# Recognition of a Listeria cyclic nucleotide-binding domain by a helical minibinder

A histidine interrupts the run of leucines and isoleucines along a helix near the end of the target, a cyclic nucleotide-binding domain-containing protein from Listeria booriae. The site around it joins several helices to a set of strands, and a 92-residue minibinder lays its third helix across them, supported by the other two.

Target sequence: MKTKEDLFDNQIFQEYLFNPLTNPVKSEVRTFLSGECITEDDELYIIINGKIAEQQNSKDIRYYEQGDFVGIDRLVYYKPDPKVCIADGDTTVYVIKKIDVMHKLESETVGIQLAIKILGQHIHVLQNKLTKD

Starting binder: GKSEEAKAAARASFERLIERKEEEEEAFKKSGKSSFPAKKFLQAFIDDVLEREKKFKAFVSDGDDDNDEILLQFIKFLFFAFLQLLLSFPPQ

Predicted complex (target, then binder):
Amino acid sequence: MKTKEDLFDNQIFQEYLFNPLTNPVKSEVRTFLSGECITEDDELYIIINGKIAEQQNSKDIRYYEQGDFVGIDRLVYYKPDPKVCIADGDTTVYVIKKIDVMHKLESETVGIQLAIKILGQHIHVLQNKLTKD
Amino acid sequence: GKSEEAKAAARASFERLIERKEEEEEAFKKSGKSSFPAKKFLQAFIDDVLEREKKFKAFVSDGDDDNDEILLQFIKFLFFAFLQLLLSFPPQ
């Protein structure tokens, strides 16, 4: 269980990434009602508020909370394992679509494309390690 | 401690990134060019991120859960900033 302030609780981070005057990029925000099944398999979610339960099989459930990236494996691995995600309480997320990221990366150097995959895979491994249990 | 130094480094990286973005946007407006040179800016950003990650990993020890959490927050911050930058530029 994490006992430290996460990324979205950091006041400096919130000022620079959520303040429209200092960060002009607008991300789609989406709300899921408690118990709602999250069926999109080509999106990355970043939890602003609430929780998401990710079920890989009937016995393995992983819980994500504020600041966690859900579905990052869909963005950075070739064949991610299928998973079922359900909102655990009313949940609000940023939505980043894989197709939008891939469209922008098509014209970038191999180094840039590799860097996003390396960083995303690193997040996936560490986050899964830390959310186990 | 290491946790506070790691958070300060992440903030400094983000603040410098924002300054560079603002500087390049201002120079672009003065240049009269029809499109922002997103590839050059993104490449410079990625080079900076990779160099900072290497230095940050040398600063924190591997395998400690507290250090892993600090590293995760640092990488999440940079990755999210990178995605915001990538998606903010029009296709070239």
């Amino acid at each position: 269980m994490k006992t430290k302030e996460d990324l979205f609780d950091n006041q400096i981070f919130q000022e620079y990434l959520f303040n429209p005057l200092t960060n002009p990029v607008k991300s789609e925000v989406r709300t899921f009602l408690s118990g709602e099944c999250i069926t999109e398999d080509d999106e990355l979610y970043i939890i602003i508020n609430g929780k998401i339960a990710e079920q890989q099989n009937s016995k393995d459930i992983r819980y994500y909370e504020q600041g966690d990236f859900v579905g990052i494996d869909r963005l950075v691995y070739y064949k991610p394992d299928p998973k079922v995600c359900i909102a655990d309480g009313d949940t609000t997320v940023y939505v980043i679509k894989k197709i939008d990221v891939m469209h922008k990366l098509e014209s970038e150097t191999v180094g840039i494309q590799l860097a996003i995959k390396i960083l995303g895979q690193h997040i996936h491994v560490l986050q899964n390690k830390l959310t186990k249990d | 401690g290491k946790s506070e130094e790691a958070k300060a480094a992440a903030r400094a990286s983000f603040e410098r990134l924002i300054e560079r973005k603002e500087e390049e946007e201002e120079a672009f407006k003065k240049s009269g060019k029809s499109s922002f040179p997103a590839k050059k800016f993104l490449q410079a950003f990625i080079d900076d991120v990779l160099e900072r990650e290497k230095k940050f990993k040398a600063f924190v020890s591997d395998g400690d859960d507290d250090n892993d959490e600090i590293l995760l927050q640092f990488i999440k911050f940079l990755f999210f900033a990178f995605l915001q930058l990538l998606l903010s530029f029009p296709p070239q």

All structures here are predicted, and the effect of each sequence change is inferred from the modelled interface rather than measured. Each step makes substitutions in the binder and is compared with the baseline, the best design so far.

## The aromatic residues of helix 3

In step 1, Phe14Asn + Phe77Tyr pushes predicted binding downward. Binder Asn14 still meets target Tyr16, as the phenylalanine does, while binder Tyr77 keeps target Phe13 but gives up target Leu7. Both substitutions add polarity at nonpolar contacts, which may be the cost. The starting design remains the baseline.

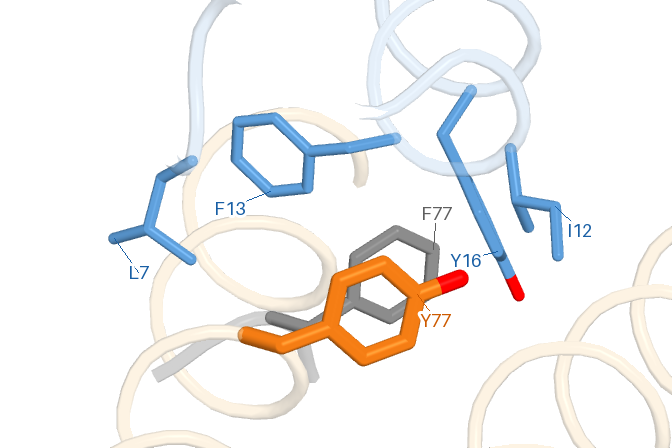
Phe77Tyr beside target Leu7, Ile12, Phe13 and Tyr16, with the old side chain gray, the new one orange and target residues blue. These views use one predicted model apiece and draw its polar contacts as dashes; the text goes by what most predictions agree on, which may be fewer bonds.

Computationally, the step 2 binder, carrying Lys39Met + Phe79Trp, binds less well than the baseline. Binder Lys39 originally hydrogen-bonds to the backbone of target Ser107, and binder Phe79 fills a pocket lined by target Phe69, Ile116, Leu119, Gly120 and Ile123, among others. The variant cannot be placed reliably, so its contacts are unknown. Methionine cannot replace the lysine's bond, however, and tryptophan may be too large for the pocket.

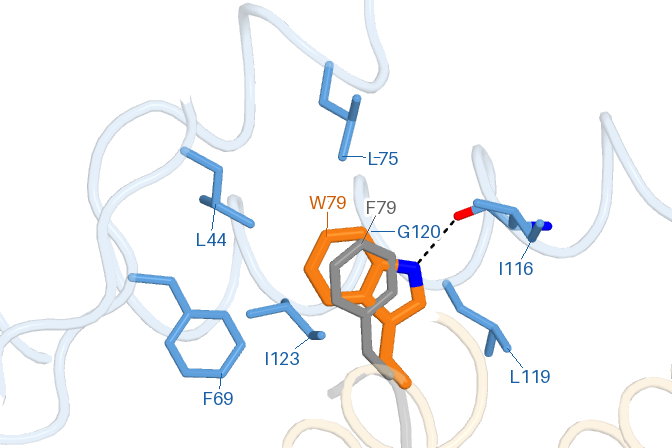
Phe79Trp among target Phe69, Leu75, Ile116, Leu119 and Ile123.

Predicted affinity decreases sharply in step 3, following Gln43Tyr + Phe82Asp. In the baseline, binder Gln43 hydrogen-bonds to target Thr109, and binder Phe82 rests against target Ile112 and Ile116. Again no dependable arrangement emerges. Burying a carboxylate against isoleucines is a likely penalty, although the tyrosine may contribute.

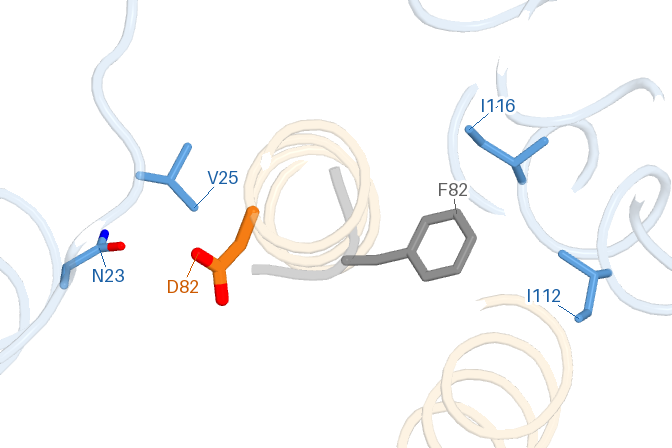
Phe82Asp near target Ile112 and Ile116, with the variant laid onto the earlier design's pose.

## Target His122 and the strand surface

Modelling of step 4, Phe14Leu + Glu53Tyr, places it far above the baseline. Binder Tyr53 preserves the glutamate's hydrogen bond to target His122 and adds contact with target Ile118 and Leu119. Tyrosine suits such a mixed surface, offering a hydroxyl to the histidine and a ring to its aliphatic neighbours. Binder position 14 meanwhile moves from target Tyr16 to Phe8, and the hydrogen bonds from binder Lys39 and Gln43 lapse. The credit belongs to the pair, and both substitutions enter the baseline.

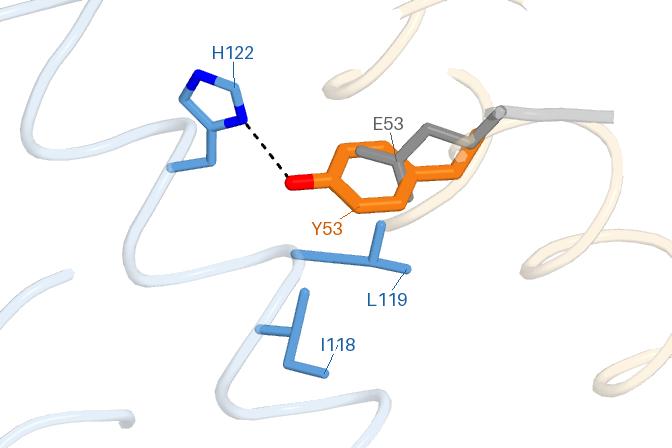
Glu53Tyr beside target Ile118, Leu119 and His122.

The step 5 mutant, Tyr53Gln + Phe80Tyr, is predicted to be affinity-reducing. Binder Gln53 still bonds to target His122 but no longer covers target Ile118 and Leu119. Binder Tyr80 retains target Leu17, Ile46 and Ile96, loses Tyr94 and gains a hydrogen bond to Ser27. Polar bonds apparently do not repay the nonpolar contact surrendered, and the pair is dropped.

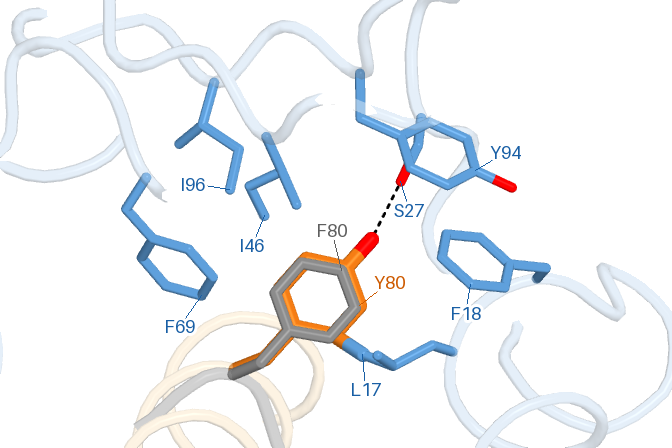
Phe80Tyr among target Leu17, Ser27, Ile46, Tyr94 and Ile96.

For predicted binding, Leu42Ile + Tyr53Phe in step 6 is strongly detrimental. Binder Phe53 touches target Leu119 and His122, but the hydrogen bond and the contact with target Ile118 disappear, and binder Lys57 also leaves the histidine. Binder position 42 goes from grazing target Glu108 to resting on Ile112. Together with step 5, this suggests that position 53 benefits from both ring and hydroxyl, though neither step isolates it.

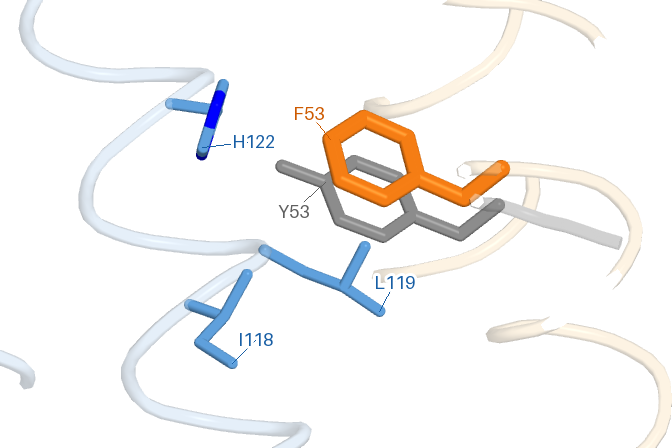
Tyr53Phe beside target Ile118, Leu119 and His122.

In step 7, Phe80Leu + Leu87Gln drives predicted binding steeply downward. Binder Leu80 reaches target Leu17 and Phe69, but not the strand residues Ile46, Tyr94 and Ile96 covered by the ring. Binder Gln87 turns toward target Pro24 and Val25, abandoning Asp100, Val101 and a backbone-mediated bond to Lys104. Either withdrawal could weaken the seating of helix 3.

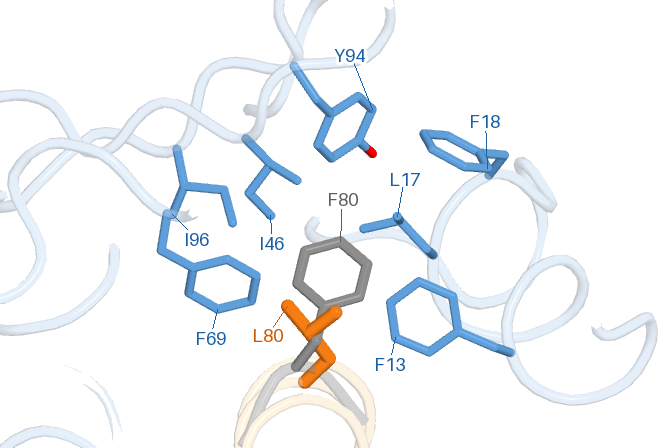
Phe80Leu among target Leu17, Ile46, Phe69, Tyr94 and Ile96.

## Around target Asp68 and Phe69

With Lys76Gln + Phe79Leu, the step 8 binder is computed to bind more favorably than the baseline. Binder Lys76 forms a salt bridge with target Asp68 and hydrogen bonds to target Gln127 and the Gly67 backbone. Gln76 instead hydrogen-bonds to target Asp68, Gln127 and the Phe69 backbone. An amide both donates and accepts, and may be cheaper to bury here than a charge.

Binder Leu79 touches less of the pocket than phenylalanine but keeps target Phe69, Leu119 and Ile123. Elsewhere, binder Lys39 regains its bond to target Ser107. Both substitutions are carried forward, their separate shares unknown.

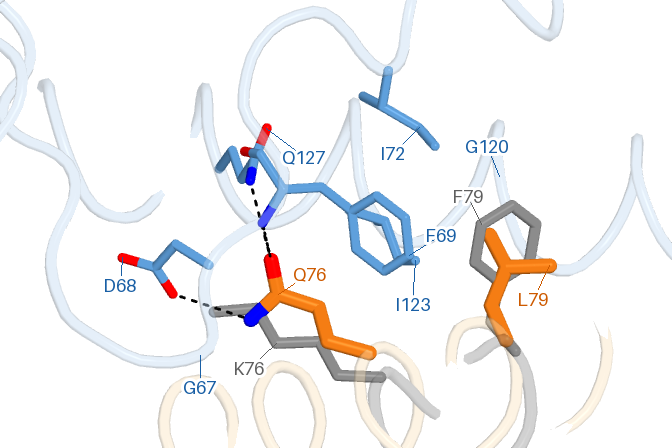
Lys76Gln + Phe79Leu beside target Gly67, Asp68, Phe69, Ile123 and Gln127.

Expected affinity falls greatly in step 9, after Lys39Ser + Gln76Lys. The restored binder lysine recovers its salt bridge to target Asp68, but lacks the glutamine's bonds to target Gln127 and the Phe69 backbone. The short binder Ser39 loses the bond to target Ser107, and the whole binder shifts. The salt bridge evidently does not offset these changes.

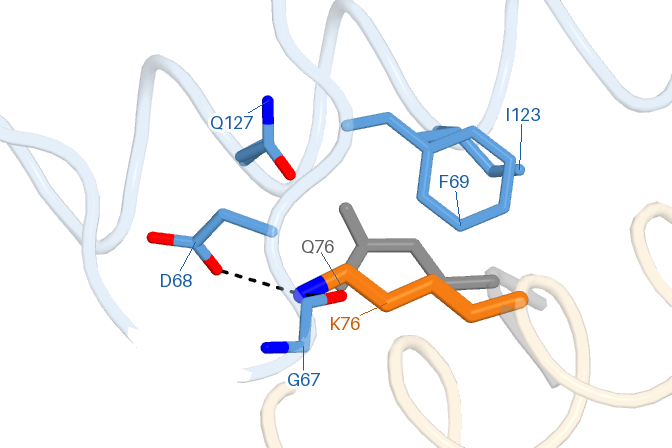
Gln76Lys beside target Gly67, Asp68, Phe69 and Gln127.

## The rims of the site

Prediction ranks step 10, Phe77Tyr + Pro91Val, below the baseline. Binder position 77, previously against target Phe13 and Tyr16, now hydrogen-bonds to the backbone of target Leu7 and Phe8 and touches Phe13 and Leu17. Binder Val91 adds target His103 to the proline's contact with Lys104. These local gains do not explain the decline, although binder Leu42 and Asp68 lose contacts elsewhere. Both pairs containing Tyr77 have now fared worse.

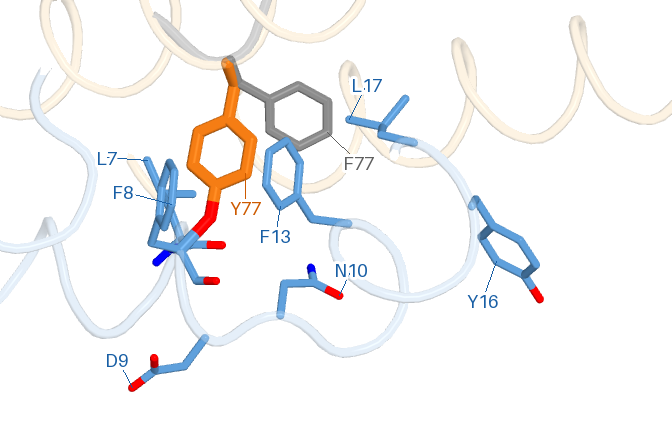
Phe77Tyr among target Leu7, Phe8, Phe13, Tyr16 and Leu17.

Step 11, Lys39Arg + Leu42Ile, is classed by the modelling as strongly affinity-reducing. Binder Arg39 keeps the charge but not the bond to the target Ser107 backbone. Binder Ile42 only skims target Glu108 and Ile112, against which leucine sits closely. This rim seems sensitive to shape, even when chemical class is conserved.

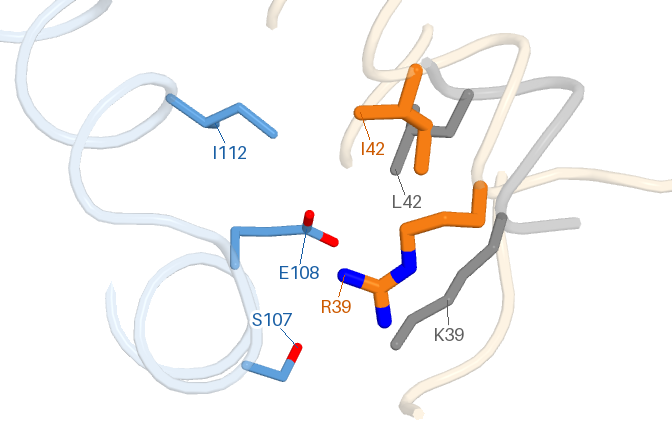
Lys39Arg + Leu42Ile near target Ser107, Glu108 and Ile112, with the old binder laid onto the new pose.

For modelled binding, Asp68Glu + Ile75Val in step 12 is about neutral. Binder Glu68 maintains the salt bridge to target Lys129 while releasing Leu126. Binder Val75 keeps target Leu119 and Ile123 but loses His122, which binder Leu71 now touches. The essential chemistry appears to survive, but with no clear gain the baseline stands.

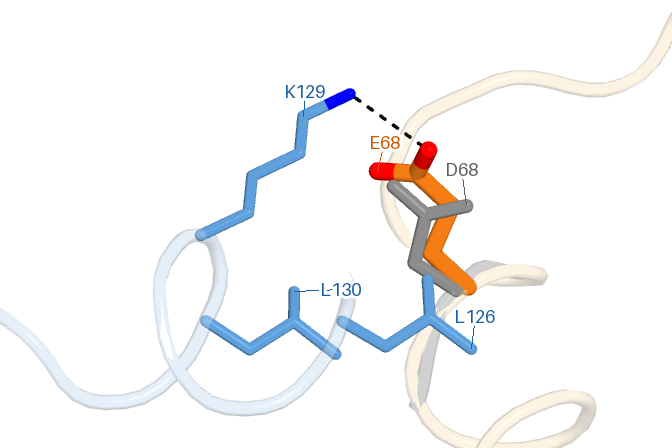
Binder Asp68Glu beside target Leu126, Lys129 and Leu130.

In step 13, Val49Trp + Leu85Lys sends predicted binding far downward. Binder Val49 only brushes target Leu119, and neither Trp49 nor either residue at binder position 85 holds a steady target contact. Direct contacts therefore explain little. The added bulk or charge may disturb the binder's own helices, consistent with binder Tyr53 slipping off target Ile118.

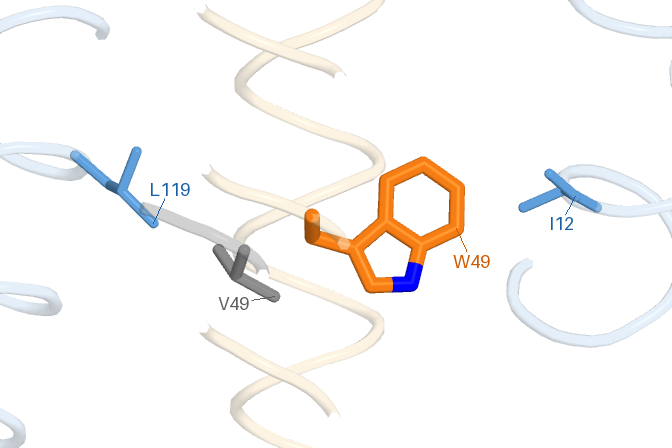
Val49Trp with target Ile12 and Leu119.

## The central helix and its flanks

Computationally, Gln76Tyr + Ser88Phe in step 14 binds far less favorably than the baseline. Binder Ser88 makes only glancing contact with target Val25 and Lys104, whereas binder Gln76 ties together target Asp68, Phe69 and Gln127. The variant has no trustworthy placement. A rigid phenol probably cannot reproduce the amide's bonds in that space, and the new phenylalanine may add crowding.

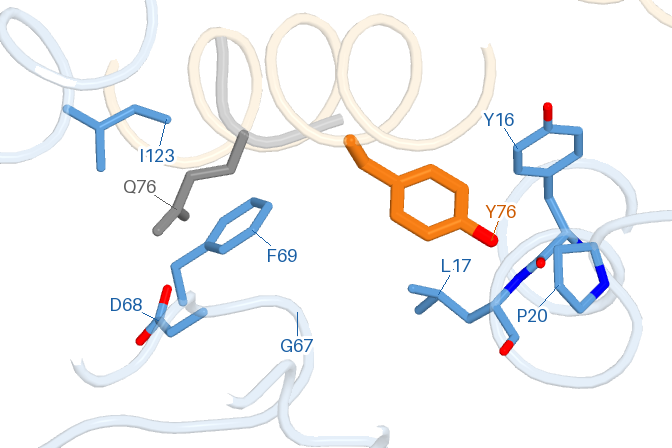
Gln76Tyr near target Gly67, Asp68, Phe69 and Ile123, with the variant laid onto the earlier design's pose.

Modelled affinity decreases markedly in step 15, following Ala10Lys + Leu71Glu. Binder Ala10 scarcely reaches target Leu7, while Lys10 lies against target Phe8. Binder Glu71 retains target Leu126 and adds a hydrogen bond to His122. Yet the binder shifts, and its Lys39 and Leu42 lose their hold around target Ser107, Glu108 and Ile112. The new contacts may come at the expense of the overall fit.

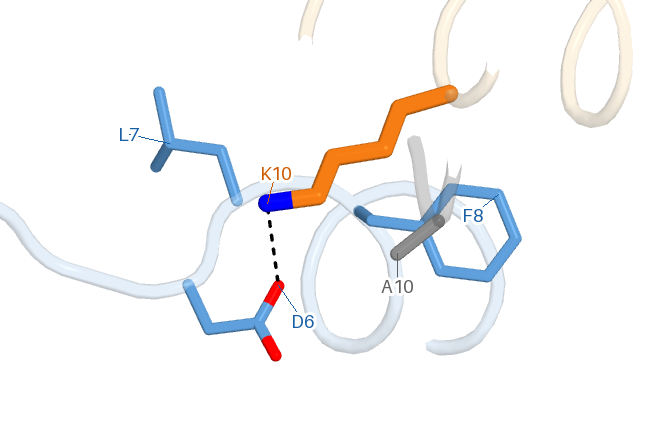
Ala10Lys near target Asp6, Leu7 and Phe8, with the old binder laid onto the new pose.

The prediction for step 16, Ile70Gly + Leu79Val, places it far below the baseline. Binder Val79 meets the same target residues as leucine, namely Phe69, Leu119 and Ile123, though it may fill the space less well. Binder Gly70 gives up the isoleucine's contact with target Thr3. Glycine and valine are also poorer helix formers than the residues they replace, so helix 3 itself may suffer.

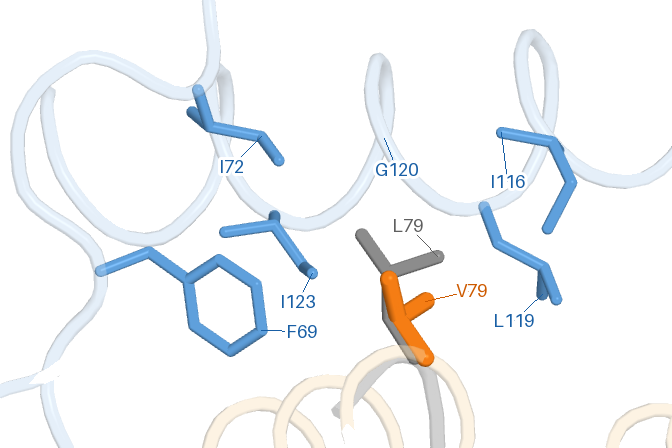
Leu79Val among target Phe69, Ile116, Leu119 and Ile123.

## The outer contacts of helices 1 and 3

The step 17 mutant, Lys7Asn + Phe74Leu, is computed to be strongly affinity-reducing. Binder Lys7 forms a salt bridge with target Asp6 that the shorter, neutral asparagine cannot make. Binder position 74 loses its faint contact with target Leu7. The missing charge pair is a plausible cause, as is altered packing within the binder.

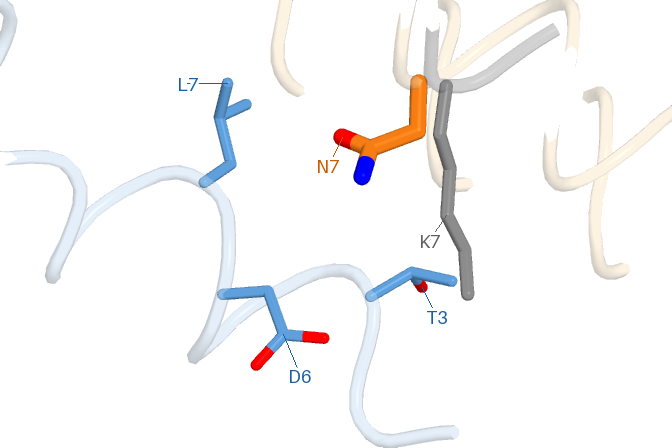
Lys7Asn near target Thr3, Asp6 and Leu7.

For expected binding, Asp68Phe + Gln84Tyr in step 18 is highly detrimental. Binder Phe68 stays against target Leu126 and Lys129 but forfeits the salt bridge. Binder Tyr84 exchanges a hydrogen bond to target Ser27 for bonds to target Thr22 and the backbone of Tyr16 and Leu17. As in steps 10 and 15, new hydrogen bonds accompany a poorer design, here perhaps because a charge pair is lost.

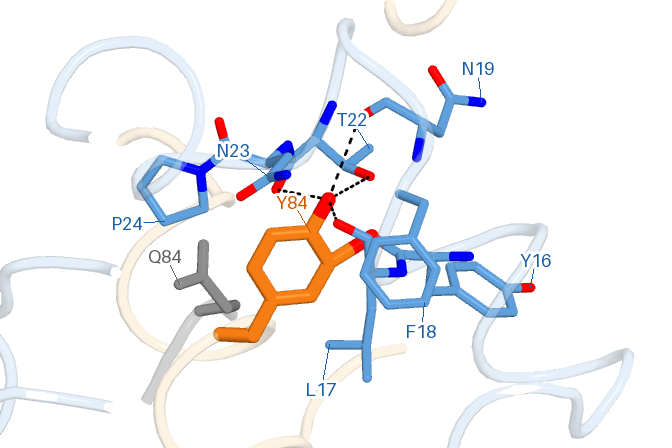
Gln84Tyr among target Tyr16, Leu17, Thr22 and Asn23.

In step 19, Glu69Ala + Phe82Tyr leaves predicted binding essentially where it is. Binder Tyr82 keeps its ring against target Ile112 and Ile116 and adds a hydrogen bond to the Ile112 backbone. Binder Ala69 retains only a trace of the glutamate's contact with target Leu130. Both changes may be tolerated, or their effects may cancel. Neither is carried forward.

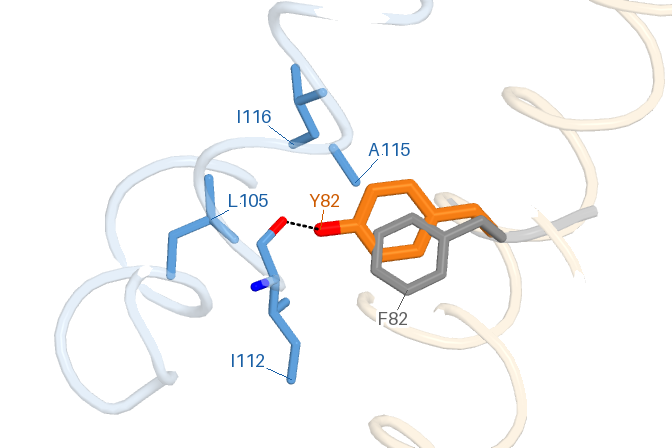
Phe82Tyr among target Leu105, Ile112, Ala115 and Ile116.

## The whole interface

The best design overall is that of step 8, carrying Phe14Leu + Glu53Tyr + Lys76Gln + Phe79Leu. It is predicted to bind far better than the starting design, and its interface is modelled with confidence.

Final binder: GKSEEAKAAARASLERLIERKEEEEEAFKKSGKSSFPAKKFLQAFIDDVLERYKKFKAFVSDGDDDNDEILLQFIQFLLFAFLQLLLSFPPQ

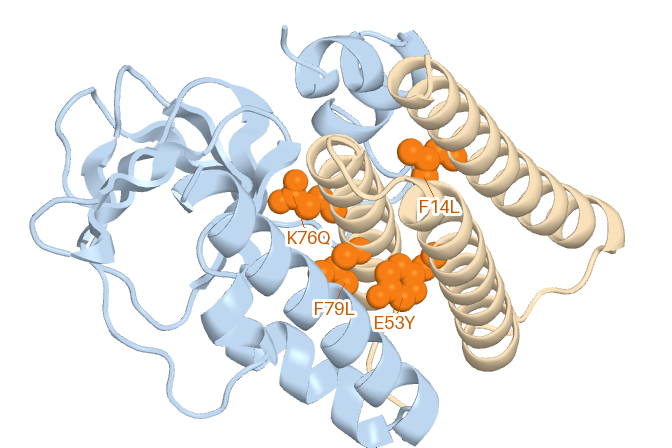
The final complex, with the target pale blue, the binder pale orange and the side chains that differ from the start as orange spheres.

The predictions favor a nonpolar face on helix 3 with a few well-placed polar groups, although paired substitutions make each positional preference an inference. Binder Leu72, Ile75 and Leu79 supply aliphatic contact around target Ile123, binder Phe80 covers the strands, and a ring at binder position 82 meets target Ile112 and Ile116. Leucines at binder positions 14, 42 and 87 extend the nonpolar contact outward.

Where the target mixes polar and nonpolar groups, the predictions favor tyrosine at binder position 53, for target His122 and its aliphatic neighbours, and glutamine at binder position 76, alongside Leu79, for target Asp68, Gln127 and the Phe69 backbone. At the edges, they favor binder Lys7 facing target Asp6, binder Lys39 reaching the target Ser107 backbone, and an acidic residue at binder position 68 facing target Lys129.

They disfavor binders with a charge at position 71 or 82, very bulky residues at 49, 76 or 79, glycine at 70, or tyrosine at 77, and they tend not to reward a new hydrogen bond that comes with the loss of established packing.